Variants of a minibinder against a PqqD family chaperone

The starting design was a 79-residue minibinder that laid one strand alongside a strand of its target, a bacterial PqqD family chaperone of lasso peptide biosynthesis, and rested a helix on the neighbouring sheet surface. All structures, and all judgments of whether a change helped, hurt or preserved binding, were computed rather than measured.

Target sequence: MTRKLAIYQASNVVAVKDQVSSDLEGESVILHLKSGTYYGLNDVGASIWNLIQEPKKVSELREAILEEYEVEPEQCEREILELLQQLAAKELIEVKNEAVV

Starting design: QKKKKLKESLLEVVPEVLPGGILVITARLTSKDPGKEIEEDDYTFIFAVPEEDPGSLEMKALRFYLVVKVVVIIFKKNQ

Predicted complex (target, then binder):
């Protein structure tokens, strides 16, 4: 199913199972097993990646990053959503939205 | 803890095994500073590796290790 994902603060995100990853010096490297493609994440991305090894709400990610970095809350939200869109486009995460109305 | 820039960066990395024990690792860095346009850079690293079955566990582990080293190098250059 190809689609433009809607990702909200209440969305749940989790890393796909069909991957292996490793951390070094604060960065992460991910091997997407199905595609055989490698991805690298800088320190901010690695922090988010490590949090979503278990299902998390986007709002939980925002709170964790705001505690770790000194950043404006609106900028933090925008950057997280942009990264999650990139990860979803590469099929590295699953996104679950609750049915609302 | 220090103030850290919230700079999103993603690498897509492709290793390719060539004849003669040559491993070419190409990487594309996509990065974005807050309020700026997306920037893209390409990197190429070349390694001499053993001439062994590229599908063996040993060679797969070596490639993964070298990809990790390349990723760290690229990100440290862009800090």
């Amino acid at each position: 199913m190809t689609r433009k994902l809607a990702i909200y603060q209440a969305s749940n995100v989790v890393a796909v199972k069909d991957q292996v990853s490793s951390d070094l010096e604060g960065e992460s490297v991910i091997l997407h097993l199905k595609s055989g493609t490698y991805y690298g994440l800088n320190d901010v991305g690695a922090s988010i990646w490590n949090l979503i090894q278990e299902p998390k709400k986007v709002s939980e990610l925002r709170e964790a990053i705001l505690e770790e970095y000194e950043v404006e809350p609106e900028q933090c939200e925008r950057e997280i959503l942009e990264l999650l869109q990139q990860l979803a486009a590469k099929e590295l995460i699953e996104v679950k939205n609750e049915a609302v109305v | 803890q220090k103030k850290k820039k919230l700079k999103e960066s993603l690498l897509e990395v492709v290793p390719e095994v060539l004849p003669g024990g040559i491993l070419v690792i190409t990487a594309r860095l996509t990065s974005k500073d807050p309020g700026k346009e997306i920037e893209e850079d390409d990197y190429t690293f070349i390694f001499a590796v053993p001439e062994e079955d590229p599908g063996s566990l040993e060679m797969k582990a070596l490639r993964f290790y070298l990809v990790v080293k390349v990723v760290v190098i690229i990100f440290k250059k862009n800090q």

Binder L11 and V13 paired through backbone hydrogen bonds with target G40 and Y38. On the same strand, L10 lay against target Y39, L41 and Q86, and E12 formed a salt bridge with target K90. In the preceding loop, L6 touched target V44, Y69, V71, C76 and E79, a largely hydrophobic patch with acidic surroundings. The binder's helix presented F64, V67, V68, V71, V72 and F75 to a surface that included target L24, V29, Y38 and G40. Every change below was made in the binder.

Trial 1 applied L11→F/F75→I to the starting design, and the pair was predicted to be severely damaging. F11 kept the leucine's contacts with target G40. F75 had reached target E27, G40, L41 and N42, whereas I75 reached only E27 and N42. Losing the ring may have uncovered the edge of the target's strand, though the added bulk at position 11 could also have mattered. The start remained the running best.

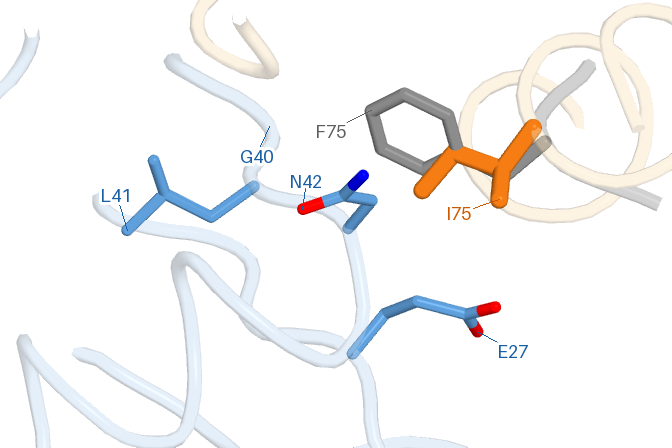
F75→I near target E27, G40, L41 and N42, with the old side chain gray, the new one orange and target residues blue. Only one of the repeated predictions is pictured each time, with dashes for its possible hydrogen bonds; the description keeps to bonds found in a majority of the models.

Trial 2, L10→S/V67→M, made the design far less likely to bind, by the model, and was dropped. The variant could not be placed reliably, so its contacts were unknown. A small, polar serine would probably fill little of the space L10 had occupied among target Y39, L41 and Q86, and methionine might fit against target Y38 less neatly than valine.

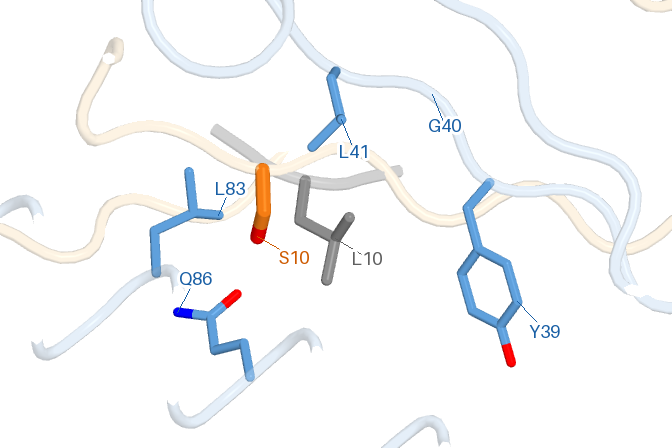
L10→S, laid onto the earlier design's pose, with target Y39, L41, L83 and Q86.

In trial 3, with V72→Y/K76→N, the modelled interaction got weaker. V72 had touched target L24 and E25, and the tyrosine retained only E25. K76 had merely grazed target E25, while N76 hydrogen-bonded to target E27. The new polar bond may have been a poor exchange for the hydrophobic contact with L24. Neither change was kept.

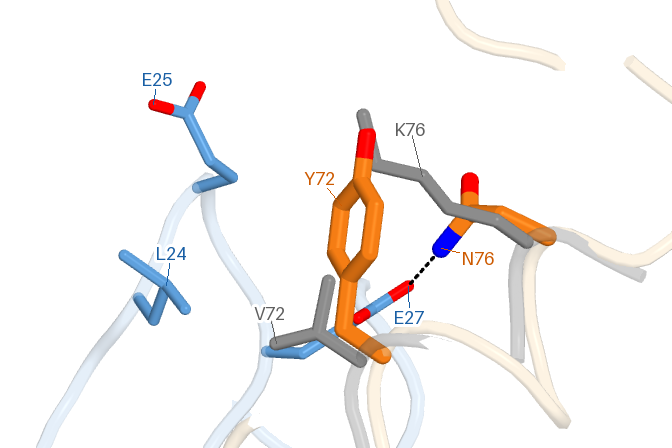
V72→Y/K76→N beside target L24, E25 and E27.

Trial 4 introduced L6→R/V71→I, and predicted affinity rose. R6 left the hydrophobic patch to lie against target D43, bonding to it through its own backbone. Binder K5 now met target V44 and formed a salt bridge with E79, while binder K3 reached target E68. I71 kept target V29 but lost G40. A positively charged loop plausibly suited this acidic region, although the isoleucine's share could not be separated. This variant became the running best.

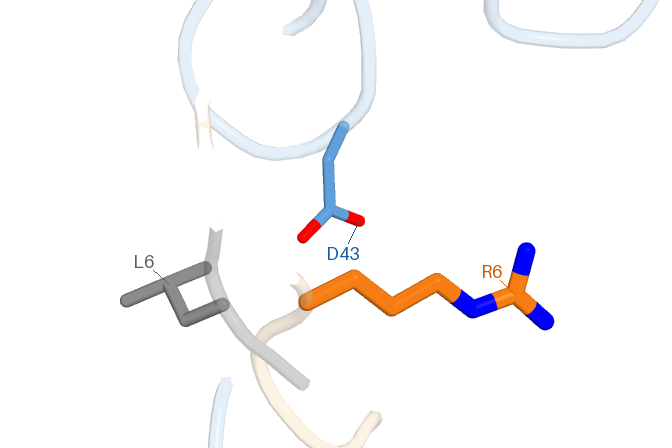
L6→R beside target D43, with the old binder laid onto the new pose.

Trial 5 tested K2→A/K3→N, and predicted affinity fell sharply. No dependable pose emerged. In the running best, the two lysines had lined target residues L66 to E70, with K3 making backbone bonds to E68 and E70 and a salt bridge to E68. Removing two long, positive side chains beside these glutamates probably loosened the binder's N-terminus. The pair was set aside.

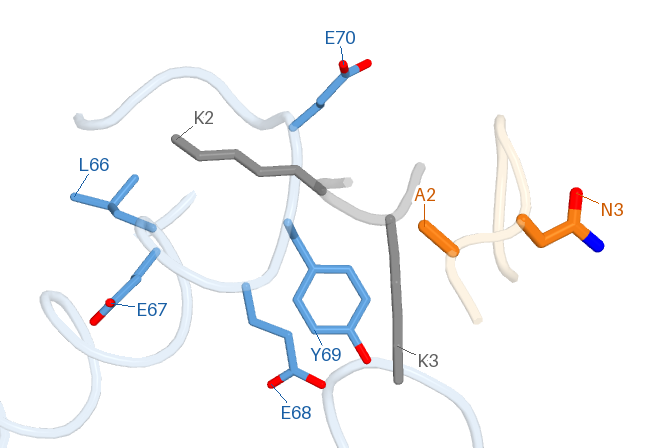
K2→A/K3→N, overlaid on the earlier design's pose, with target L66, E67, E68, Y69 and E70.

Trial 6, L11→K/E12→D, was predicted to be highly damaging and was not carried forward. With no trustworthy placement for the variant, only the old contacts offered clues. Lysine would put a charge where L11 had covered target G40, and aspartate, one carbon shorter than glutamate, might fall short of target K90 and make less contact with T37 and Y39.

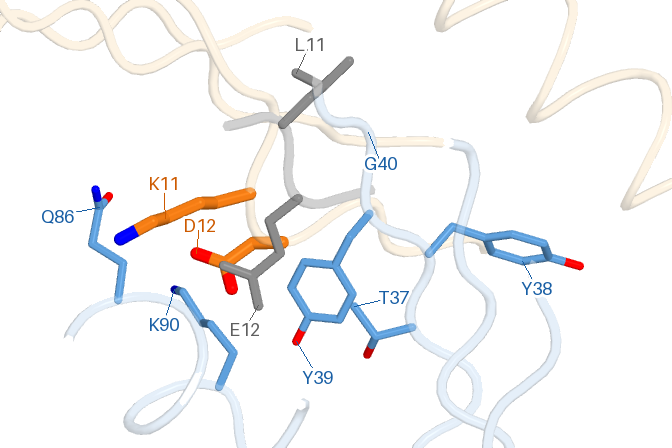
L11→K/E12→D, laid onto the earlier design's pose, near target T37, Y39, G40 and K90.

With K3→V/L11→S in trial 7, the design was less likely to bind, by the model. V3 preserved the backbone bonds to target E68 and E70 but lost the salt bridge and packing with E68. S11 still paired with target G40, replacing leucine's nonpolar contact with a hydrogen bond. Since the backbone pairing survived at both sites, the lost charge or the added polarity seemed the likelier cause. The running best stood.

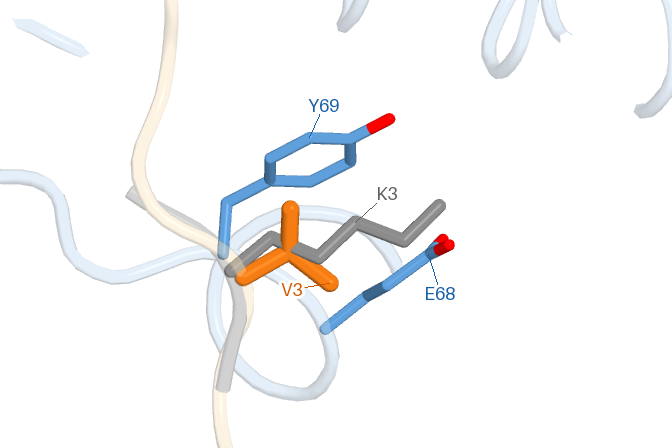
K3→V next to target E68 and Y69.

Trial 8 combined K5→R/V67→T, and the modelled interaction got much weaker. R5 kept the lysine's contacts, including the salt bridge to target E79, and also reached Y69. Binder R6 traded its backbone bond with target D43 for a salt bridge, and T67 still touched target Y38. These contacts did not explain so large a loss, though a hydroxyl on the helix's hydrophobic face may have been costly. Both changes were discarded.

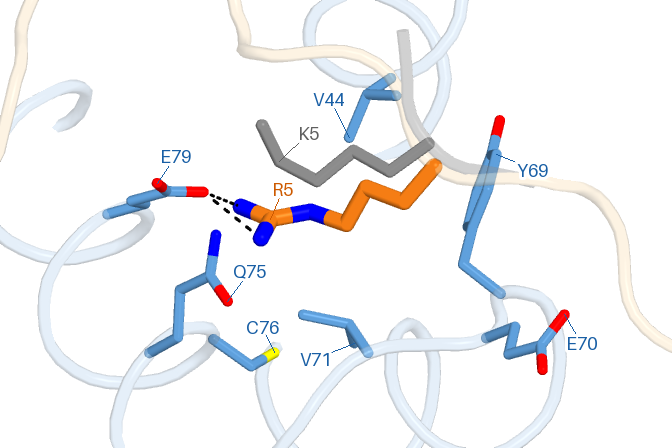
K5→R among target V44, Y69, V71 and E79.

Trial 9 brought R6→F/L11→A, which was predicted to be advantageous. F6 gave up target D43 and settled among V44, I65, Y69, V71 and E79, much the same patch that L6 had occupied. Binder K4 gained backbone pairing with target E68 as binder K2 lost contacts nearby. A11 kept only the backbone bond to target G40. The aromatic ring probably filled the patch well, and a large side chain appeared unnecessary at position 11. Both changes entered the running best.

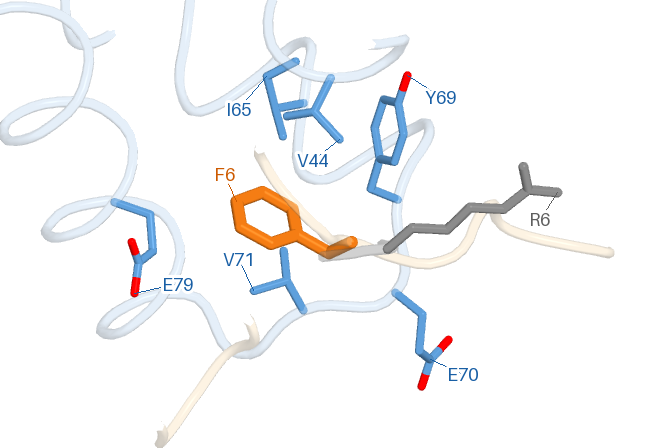
R6→F with target V44, I65, Y69, V71 and E79, the old binder laid onto the new pose.

In trial 10, K3→I/S9→T, predicted affinity fell steeply. K3 had bonded to the backbone of target L66 and lain along E68, Y69 and E70, but I3 only brushed E70. The pose shifted, and binder K4 lost its hold on target E68. T9 stayed paired with target N42, though a further backbone bond to it disappeared. A hydrophobic residue likely suited the acidic stretch poorly, and threonine may have contributed. Neither was retained.

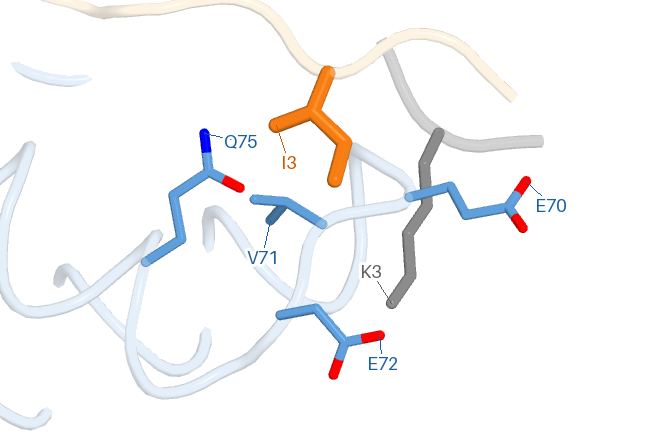
K3→I near target E70, V71, E72 and Q75, with the old binder overlaid on the new pose.

Trial 11, V14→S/I71→H, left the design much less likely to bind, by the model, and was also dropped. No reliable arrangement of the complex was found. I71 had covered target V29 and G40 in the running best, a nonpolar spot that histidine might fit badly. V14 had scarcely reached target T37, but serine could have made the binder's strand less stable.

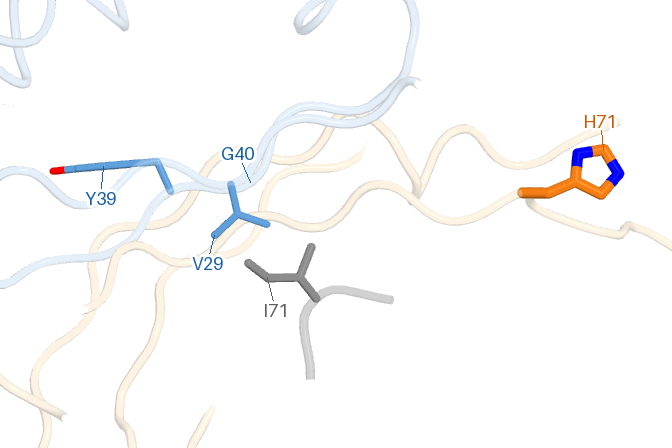
I71→H, laid onto the earlier design's pose, with target V29, Y39 and G40.

Trial 12 tested S9→M/V72→K, and the modelled interaction got stronger. M9 made the same contacts with target N42 as serine had. V72 by now had no consistent partner, whereas K72 bonded to the backbone of target L24 and formed a salt bridge with E27. Binder F64 lost contact with target Y38. The lysine's bonds offered one explanation, but neither change was tested alone. The variant became the running best.

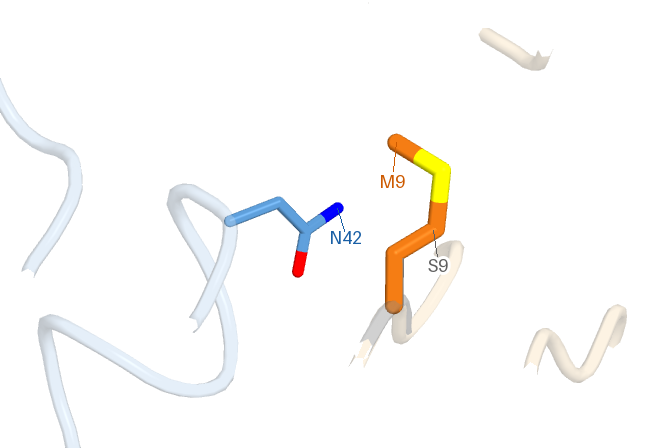
S9→M beside target N42.

Trial 13, M9→K/K72→Y, was predicted to be tolerated, with about the same outcome as the running best, which stayed in place. K9 preserved the contacts with target N42, while Y72 lost the bonds to target L24 and E27. Elsewhere, binder K32 gained a salt bridge to target E82, and binder P34 and G35 met target E79. Either these gains compensated, or the K72 bonds mattered less than they had appeared to.

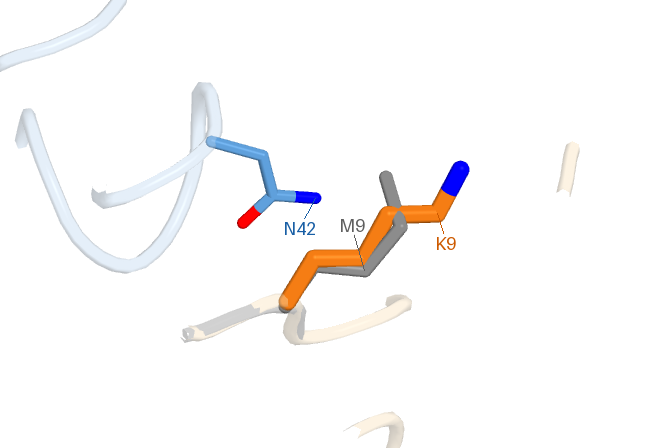
M9→K beside target N42.

Trial 14 introduced L10→I/A11→H, and predicted affinity fell a long way. I10 kept target L41, Q86 and K90 but exchanged Y39 for L83. H11 held the backbone bond to target G40, while binder K3 and K4 lost bonds to target L66 and E68. Branching near the backbone at position 10, or a bulky ring at 11, may have disturbed how the strand and loop sat. The pair was not adopted.

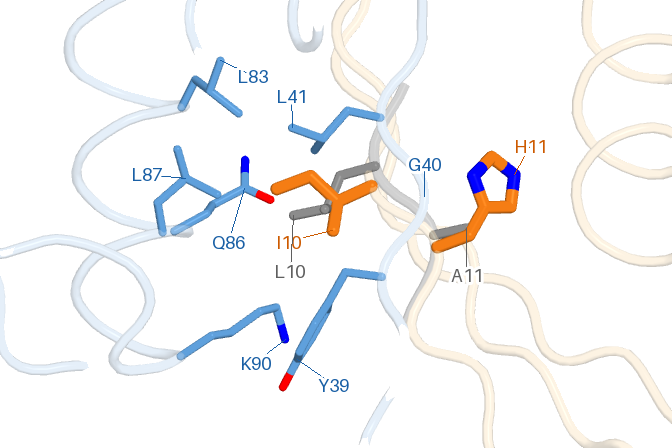
L10→I/A11→H with target Y39, G40, L41, L83, Q86 and K90.

With M9→Q/L23→V in trial 15, predicted affinity was essentially unchanged. Q9 reproduced the contacts with target N42, and neither residue at position 23, on the binder's second strand, steadily touched the target. Binder V13 lost its packing against target Y38 at no evident net cost. Position 9 seemed to accept flexible side chains of differing polarity, perhaps because its hydrogen bonds came from the backbone. The running best was retained.

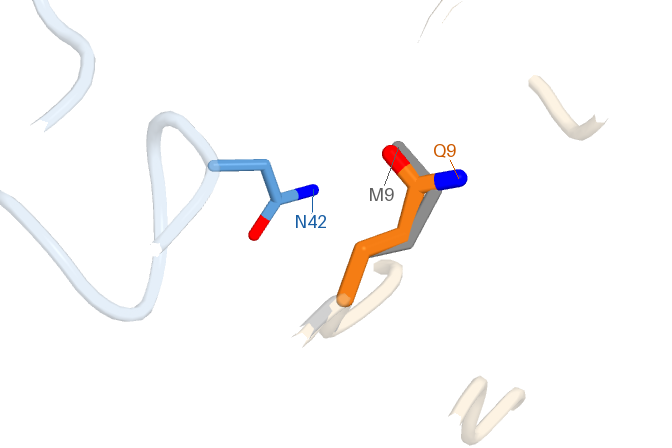
M9→Q beside target N42.

Trial 16, K4→Y/M9→T, was predicted to be strongly damaging. K4 had paired with target E68 and E70 and formed a salt bridge with E68. Y4 instead lay among target V44, Y69 and V71 and bonded to E79, while binder K3 lost contacts and T9 only skimmed target G40, L41 and N42. The tyrosine may have drawn the loop out of register by competing for the F6 patch, though threonine at 9 had now accompanied two large losses. Neither change was kept.

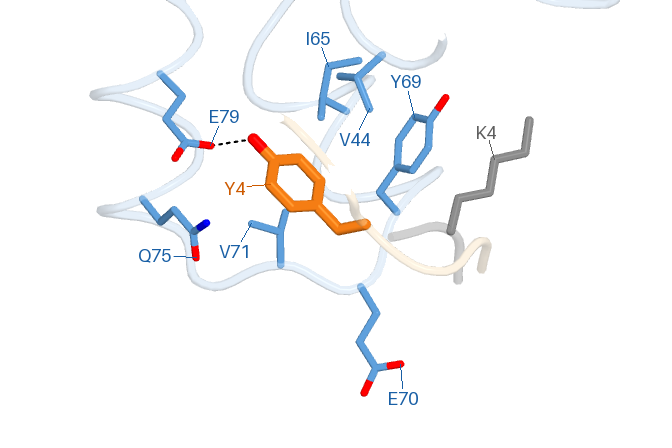
K4→Y among target V44, I65, Y69, V71 and E79.

The best design overall came from trial 12. It carried L6→F/S9→M/L11→A/V71→I/V72→K relative to the start, had a confidently predicted interface, and was far more likely to bind, by the model.

Final design: QKKKKFKEMLAEVVPEVLPGGILVITARLTSKDPGKEIEEDDYTFIFAVPEEDPGSLEMKALRFYLVVKVIKIIFKKNQ

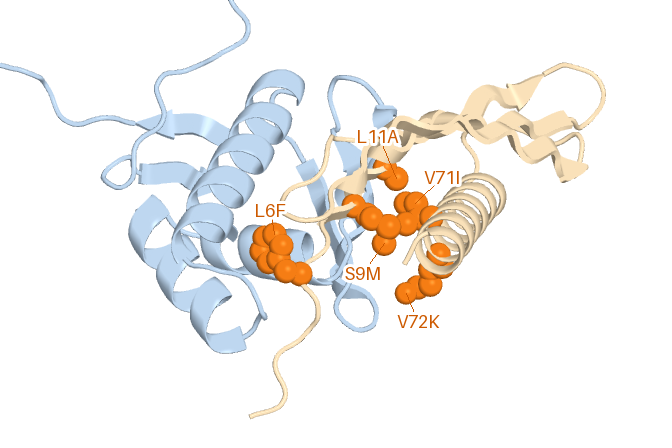
The whole final complex, with the target pale blue, the binder pale orange and the side chains that differ from the start as orange spheres.

The predictions favored a binder strand whose positions 9, 11 and 13 paired with the backbone of target N42, G40 and Y38. Because changes came in pairs, the side-chain preferences remained inferences. Position 9 accepted methionine, lysine or glutamine, and alanine sufficed at 11. The best design kept leucine at 10 against target Y39 and L41, and glutamate at 12 within reach of target K90.

Ahead of that strand, the predictions favored lysines at binder positions 3 and 4 beside target E68 and E70, with phenylalanine at 6 in the patch around target V44, I65 and Y69. On the helix, they favored hydrophobic V67, V68, I71 and F75 over target Y38, L24, V29 and G40. Lysine at 72 complemented target E27 but appeared replaceable.

The changes to avoid, judging by the pairs that lowered predicted affinity, were removing the N-terminal lysines, placing threonine at 9, replacing L10 with serine or isoleucine, putting aromatic or polar residues at 11, shortening E12 or F75, and introducing methionine or threonine at 67 or histidine at 71.